# Shaping a minibinder against a Flavobacteriaceae PepSY-like protein

Target sequence: MKRRILMTVILAGILISCNYNDSPDVKTPSVVLNTFQREFPEAIDIRWEEFKDKYEVDFEYKNIDYSAIIARDGNLIKYKYEILSSQLPEAVNNTIKTNYDMRKIDDYEILKIGKITYYQIEIDGSLMDEKLIFNSTGDQNPQIKYFD

Starting binder, 89 residues: MTIEELKQKTNDVYQDNSAANARELLAAFKQMLAQLDKDDPSVQFLAELYEDIKARVAGFGPDGTIDDDLALLMYAVGNELTIVAKKQQ

Folding the sequences together gives this model.
């Protein structure tokens, strides 16, 4: 008895839906999943959320915690990831040391908008944490919203 | 194009996403890029982003409003172009 099962066709859509749907309550469009897979190949611990016409994804990539926002049309709007304080530009470090207590810094992140680099800093406060964004020259950008 | 004019037009788009403001800023990007050292990798990088932004802005009529994601990208590029321009002075 010959048991040859002809595996004739693997549709890209089937593979995508099997690999990327770790959040059963979110239906993520194929163009968004394709962007995600292209930008962050082999990402793990993937969790999707939908808000309005955008998709936020939390994931681990190369052993670092990431978050990204991808538009419904597949445009990668922005992403962030954790860094060490030693990865901050000297100008950013100098501004922070001048104006804040370095011992209260809770989090250091890079924020990418398009391919432009910003630095996100979260500082412990007595009532609320302060959430700051700097460009590479140590100037604050209050018009850029903190990516939580 | 001066750095101060570029900063003003960048902030104008942030405050008002009108296609008219976006087109003013796009023209400022073009003029500033033409003034900078084209062998600088940062200038080459920003020139590629300029071409992408130009294509997206063209999709809005003169009385239109650009989407918030494009406005955010234009604001980020305007800020980065300002930094590069300051370094070359």
């Amino acid at each position: 008895m010959k048991r040859r099962i002809l595996m004739t066709v693997i549709l890209a859509g089937i593979l995508i839906s099997c690999n990327y749907n770790d959040s059963p309550d979110v239906k993520t469009p194929s163009v968004v999943l394709n962007t995600f897979q292209r930008e962050f190949p082999e990402a793990i611990d993937i969790r999707w959320e939908e808000f309005k016409d955008k998709y936020e994804v939390d994931f681990e990539y190369k052993n670092i915690d990431y978050s990204a926002i991808i538009a419904r049309d597949g445009n990668l709007i922005k992403y962030k990831y954790e860094i060490l304080s030693s990865q901050l530009p000297e100008a950013v470090n100098n501004t922070i040391k001048t104006n804040y207590d370095m011992r209260k810094i809770d989090d250091y992140e890079i924020l990418k908008i398009g391919k432009i680099t910003y630095y996100q800093i979260e500082i412990d406060g007595s009532l609320m944490d302060e959430k700051l964004i700097f460009n590479s020259t140590g100037d604050q950008n209050p018009q850029i919203k903190y990516f939580d | 194009m001066t750095i101060e004019e570029l900063k003003q037009k960048t902030n104008d788009v942030y405050q008002d996403n009108s296609a008219a403001n976006a087109r003013e800023l796009l023209a400022a990007f073009k003029q500033m890029l033409a003034q900078l050292d084209k062998d600088d990798p940062s200038v080459q990088f920003l020139a590629e982003l300029y071409e992408d932004i130009k294509a997206r802005v063209a999709g809005f009529g003169p009385d239109g409003t650009i989407d918030d994601d494009l406005a955010l990208l234009m604001y980020a590029v305007g800020n980065e172009l300002t930094i590069v321009a300051k370094k070359q002075q």

The target is a putative beta-lactamase-inhibitor-like, PepSY-like protein from Flavobacteriaceae, possibly one domain of it. At the binding site, its strands present nonpolar Ile77, Ile113 and Ile116, along with Tyr118 and Lys54. Its loops add Lys115, Thr137 and the stretch from Asn141 to Lys145. The binder meets this surface mainly with helix 4, helped by helices 1 and 3.

Nothing here is measured: all structures and effects on binding are computed. Each variant is built on, and compared with, the best design so far, called the current lead.

## Tyr75Ala

Binder Tyr75, in helix 4, hydrogen-bonds to target Gln143 and rests against both it and Ile144. Is alanine predicted to improve on the starting design?

Result: No, it is a large step backward, and no reliable binding pose emerges. The starting sequence, at least, seems unable to make up for the ring's lost contacts.

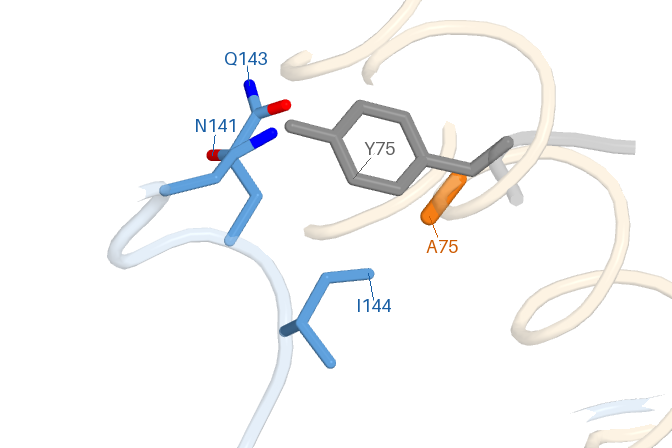
Tyr75Ala is shown with the old side chain gray, the new one orange, and target Asn141, Gln143 and Ile144 blue. In every panel, a dashed line is a polar contact in that particular model; the discussion ignores those that don't recur across predictions.

## Tyr14His/Arg56Thr/Ile83Phe

Binder Tyr14, in helix 1, lies against target Gln143 and hydrogen-bonds to its backbone. Binder Arg56, in helix 3, grazes target Asn75, while binder Ile83, in helix 4, meets target Asn135 and Thr137. What is the predicted consequence of changing all three?

Result: Decline, and a steep one. The binder cannot be placed with confidence. Histidine may fall short of the hydrogen bond, or phenylalanine may crowd its neighbours, but no single mutation can be blamed.

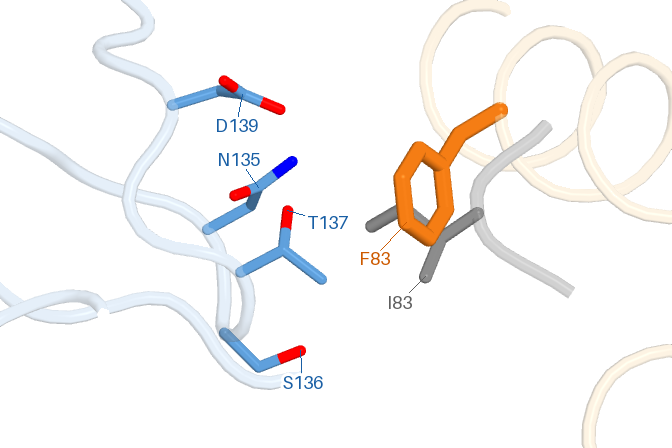
Ile83Phe is shown beside target Asn135, Ser136, Thr137 and Asp139.

## Leu72His

Binder Leu72, in helix 4, nestles against target Ile113. What does histidine do to the predicted affinity?

Result: It lowers it sharply, leaving the pose uncertain. A polar ring is probably a poor partner for a nonpolar isoleucine.

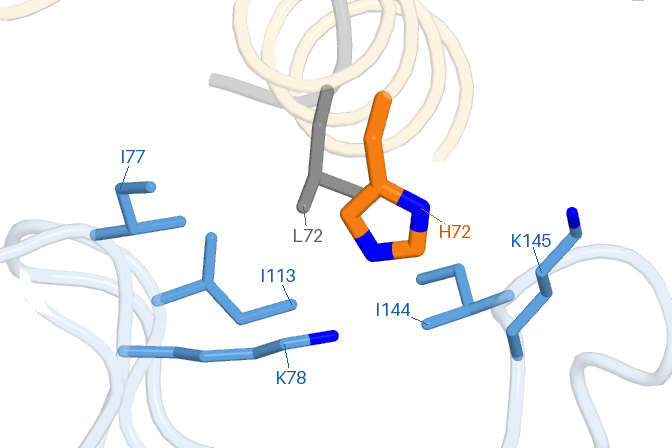
Leu72His is shown among target Ile77, Lys78, Ile113, Ile144 and Lys145.

## Leu73Thr

Binder Leu73, in helix 4, only brushes target Gly114. Is the smaller, polar threonine expected to be an improvement?

Result: No, it is roughly equal, so the starting design stays the lead. Threonine keeps the light touch. Binder Leu49 gains contact with target Lys115, and binder Val77 with target Ile116, while binder Phe45 leaves target Ile116 and binder Tyr75 loses its hydrogen bond. These shifts may cancel out.

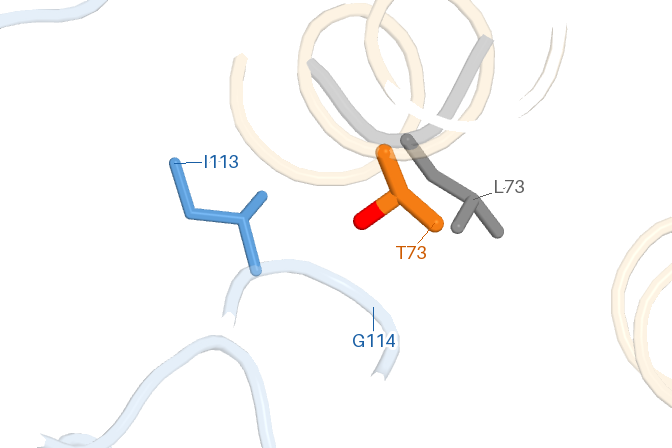
Leu73Thr is shown next to target Ile113 and Gly114.

## Arg56Ser

Binder Arg56 makes only glancing contact with target Asn75. Which word describes the modelled effect of serine on binding?

Result: Decline, by a wide margin. No dependable pose is found, and so faint an original contact does not explain the loss.

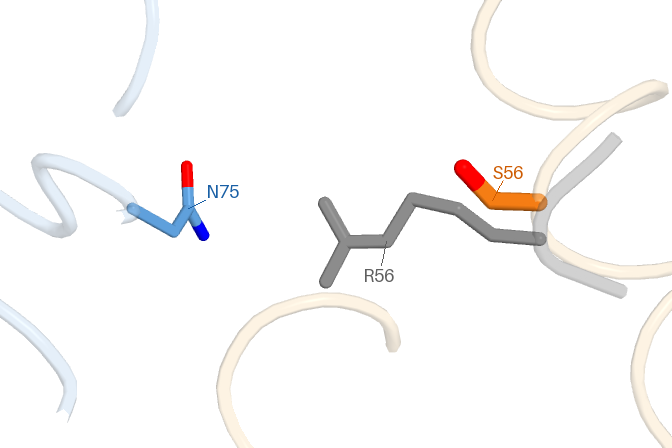
Arg56Ser is shown near target Asn75.

## Asn79Leu

Binder Asn79, in helix 4, lightly touches target Tyr118 and Asn141. How does leucine change the computed affinity?

Result: It lowers it greatly, with no clear pose. Leucine is similar in size but has no side-chain hydrogen bonding, which may suit these partly polar surroundings badly.

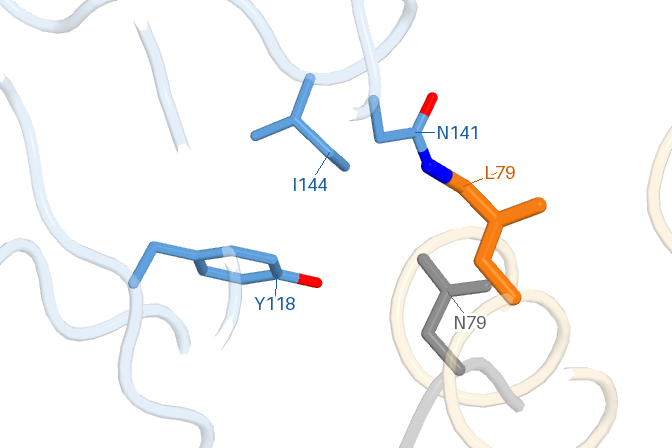
Asn79Leu is shown with target Tyr118, Asn141 and Ile144.

## Phe45Ile

Binder Phe45, in helix 3, leans on target Lys115 and Ile116. Is isoleucine predicted to improve on the current lead?

Result: Yes, and Phe45Ile is carried forward. Isoleucine retains only the contact with target Lys115, and binder Glu48 gains a salt bridge to that lysine. Binder Tyr14 loses its hydrogen bond to the target backbone. The smaller side chain may let the opposite charges meet, outweighing the losses.

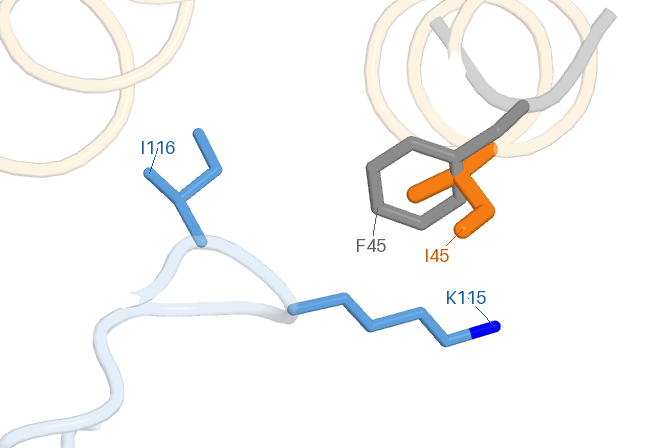
Phe45Ile is shown beside target Lys115 and Ile116.

## Ala76Tyr

In the current lead, binder Ala76 of helix 4 sits against target Ile113 and Tyr118. What is tyrosine expected to do to binding?

Result: Decline, a severe one, with no trustworthy pose. Where a methyl group already reaches the target, an aromatic ring probably has no room.

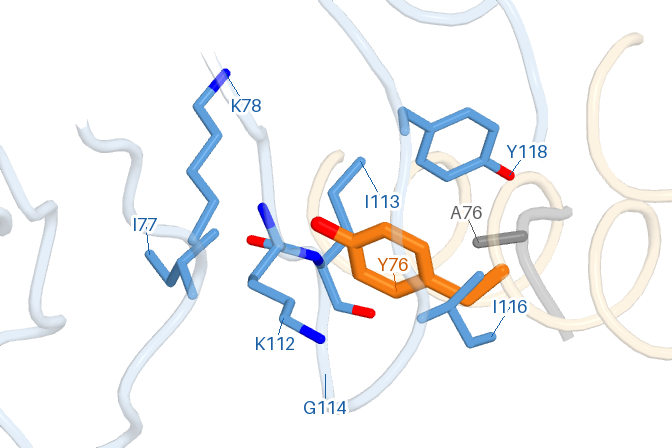
Ala76Tyr is laid onto the earlier design's pose, near target Ile113, Gly114, Ile116 and Tyr118.

## Leu72Gly

Binder Leu72 still contacts target Ile113. What does removing its side chain do to the predicted affinity?

Result: It lowers it drastically, and the binder's placement becomes uncertain. Glycine offers nothing for nonpolar packing and may also loosen helix 4.

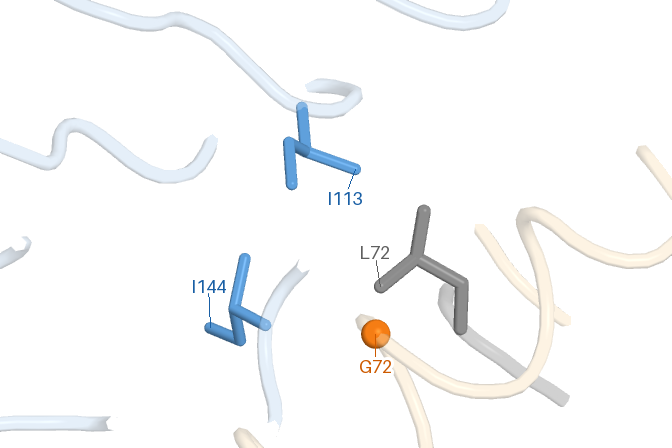
Leu72Gly is shown with target Ile113 and Ile144.

## Leu72Val

Valine is nonpolar like binder Leu72, which touches target Ile113, but is one carbon smaller. Is this variant predicted to be an improvement?

Result: No, it is a step backward, though milder than with glycine. Valine only skims target Ile113 and Ile144. Together, the three substitutions suggest that this position needs both leucine's reach and its nonpolar character.

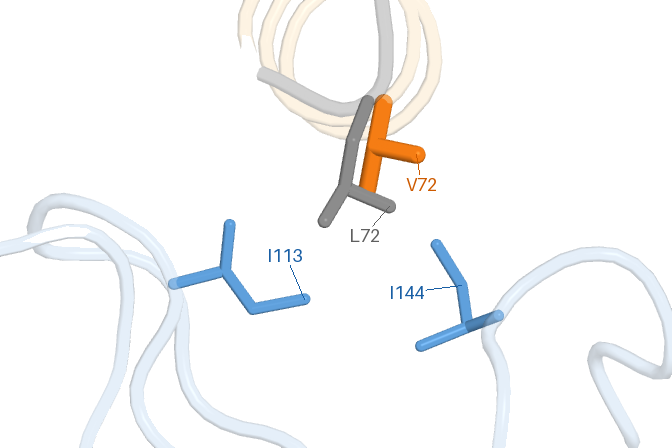
Leu72Val is shown beside target Ile113 and Ile144.

## Tyr75Gln

In the current lead, binder Tyr75 still touches target Gln143 and Ile144 and hydrogen-bonds to the former. Which word sums up glutamine's computed effect on binding?

Result: Decline, and a large one. No convincing pose results. Glutamine can form hydrogen bonds, but a flexible polar chain may sit poorly beside target Ile144.

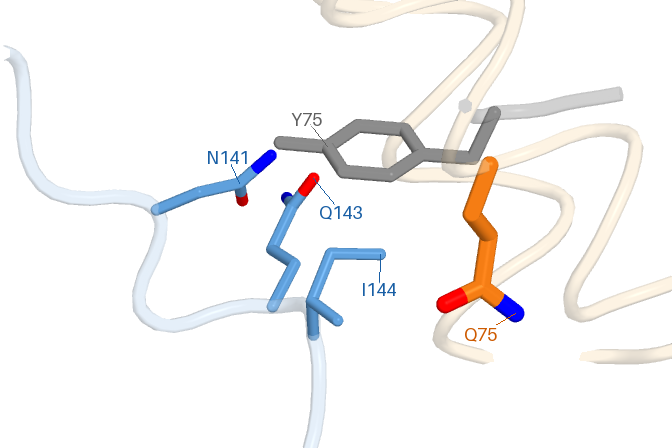
Tyr75Gln is shown near target Asn141, Gln143 and Ile144.

## Ile45Leu/Leu73Met/Ala76Ser

Binder Ile45 rests on target Lys115, binder Leu73 grazes target Ile113 and Gly114, and binder Ala76 meets target Ile113 and Tyr118. What do these mutations together do to the modelled affinity?

Result: They lower it steeply, and the pose is unresolved. Serine may bury a hydroxyl in a tight, largely nonpolar spot, but its effect cannot be separated from the others.

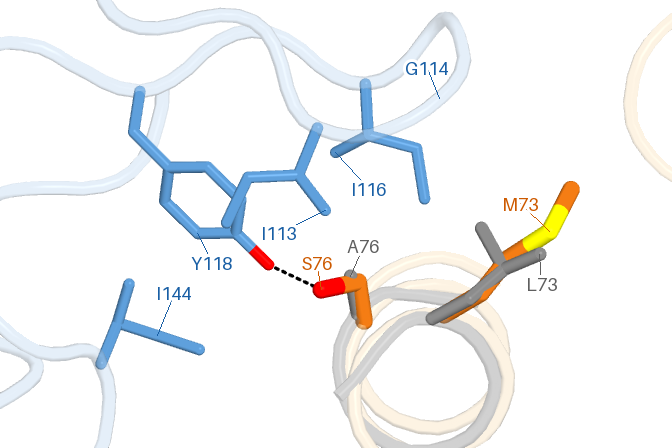
Ala76Ser and Leu73Met are shown with target Ile113, Gly114, Ile116, Tyr118 and Ile144.

## Ala76Pro

Binder Ala76 faces target Ile113 and Tyr118 from within helix 4. Is proline, another compact residue, expected to be an improvement?

Result: No, it is a major step backward, without a reliable pose. Proline lacks the backbone NH that a helix uses for hydrogen bonding, so it likely distorts the main binding helix.

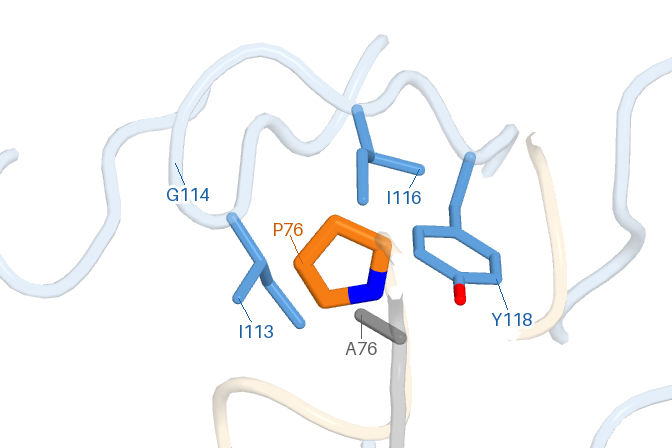
Ala76Pro is laid onto the earlier design's pose, beside target Ile113, Gly114, Ile116 and Tyr118.

## Leu49Met/Gly64Glu/Thr65Asp

Binder Leu49, in helix 3, contacts target Ile116. Gly64 and Thr65 lie in a binder loop that makes no consistent contact with the target. What is the predicted consequence for binding?

Result: Improvement. All three mutations join Phe45Ile in the current lead. Methionine spans target Gly114, Lys115 and Ile116, and binder Leu73 now settles against target Ile113. The new acidic residues still make no lasting contact. Methionine's longer, flexible chain is a plausible cause, though added negative charge could also suit this lysine-rich site; no variant separates the two.

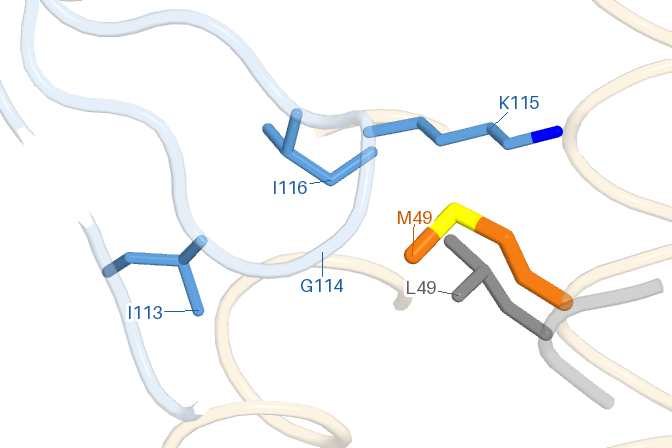
Leu49Met is shown alongside target Ile113, Gly114, Lys115 and Ile116.

## Leu73Met

Binder Leu73 now rests against target Ile113. What does methionine do to the expected affinity?

Result: It lowers it. Methionine only brushes target Ile113 and Gly114, so the loss may reflect weaker packing. That would fit threonine's neutral result, which arises in a design where leucine has little contact to lose.

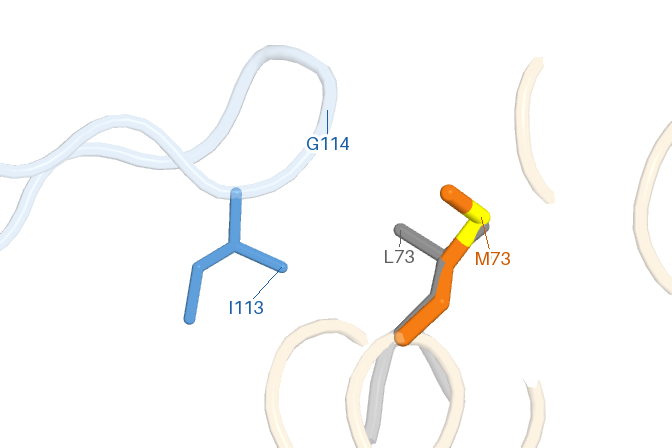
Leu73Met is shown next to target Ile113 and Gly114.

## Tyr14Met/Tyr75Lys/Glu80Trp

Binder Tyr14 and Tyr75 both touch target Gln143, with Tyr75 also hydrogen-bonding to it and reaching target Ile144. Binder Glu80, in helix 4, lies on target Ile116. Is replacing all three predicted to improve on the current lead?

Result: No, it is a long step backward, and no pose is well supported. Adding lysine and removing glutamate may be unfavorable near the target's lysines, and tryptophan may be too bulky, but the individual effects are unknown.

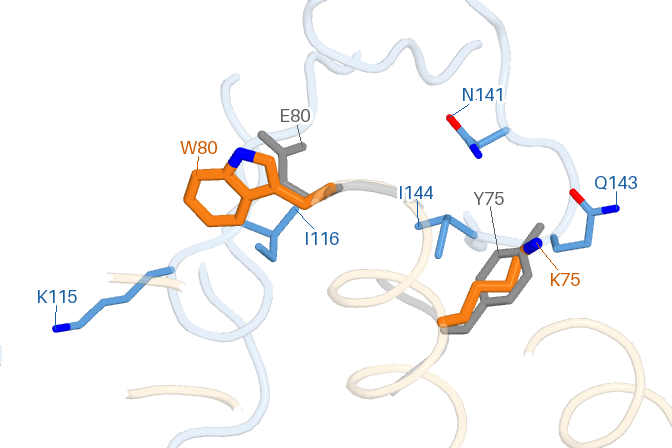
Tyr75Lys and Glu80Trp are laid onto the earlier design's pose, with target Lys115, Ile116, Asn141, Gln143 and Ile144.

## Tyr75Ala

In the current lead, binder Tyr75 retains its hydrogen bond to target Gln143 and its contacts with that residue and Ile144. Which word describes alanine's predicted effect on binding?

Result: Improvement, and the mutation is kept. Alanine still touches target Gln143, without the hydrogen bond or the Ile144 contact. Binder Tyr14 gains a hydrogen bond to the backbone of target Pro142, and binder Asn79 closes against target Asn141.

The same mutation does badly in the starting design, so its effect depends on the rest of the sequence. Perhaps the added helix 3 contacts now hold the binder in place, so that removing the ring lets it settle closer to the target loop.

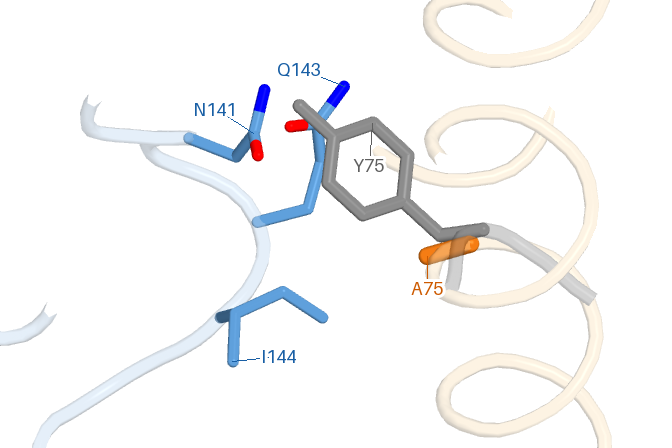
Tyr75Ala is shown with target Asn141, Gln143 and Ile144.

## The final design

The best design carries Phe45Ile/Leu49Met/Gly64Glu/Thr65Asp/Tyr75Ala. It is predicted to bind far better than the starting design, and its interface is modelled with confidence.

Final sequence: MTIEELKQKTNDVYQDNSAANARELLAAFKQMLAQLDKDDPSVQILAEMYEDIKARVAGFGPDEDIDDDLALLMAAVGNELTIVAKKQQ

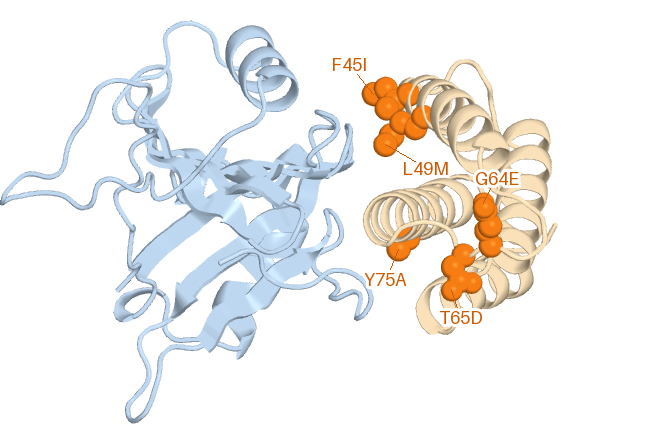
The final complex is shown with the target pale blue, the binder pale orange, and side chains that differ from the start as orange spheres.

## What this target wants from a binder

The predictions favor a helix fitted closely to target Ile113, Ile116 and Tyr118. On the binder, that means leucine at 72, alanine at 76 and, once it reaches target Ile113, leucine at 73, with Val77 and Glu80 covering target Ile116. At one end, binder Asp69 forms a salt bridge with target Lys54 and touches target Ile77; at the other, binder Ile83 meets target Asn135 and Thr137. Binder positions 69, 77, 80 and 83 are never changed alone, so their preferences remain open.

Around target Lys115, the favored binder residues are a compact nonpolar Ile45, an acidic Glu48 and a flexible Met49, the last tested only together with Glu64 and Asp65. Facing target Asn141 to Gln143, the favored design has Tyr14, a polar Asn79 and a small Ala75, although alanine helps only with the other retained mutations present.

The predictions argue against bulk or proline at binder position 76, shorter or polar residues at 72, glutamine at 75 and leucine at 79. They also favor keeping binder Arg56: a residue with little visible contact is not necessarily safe to change.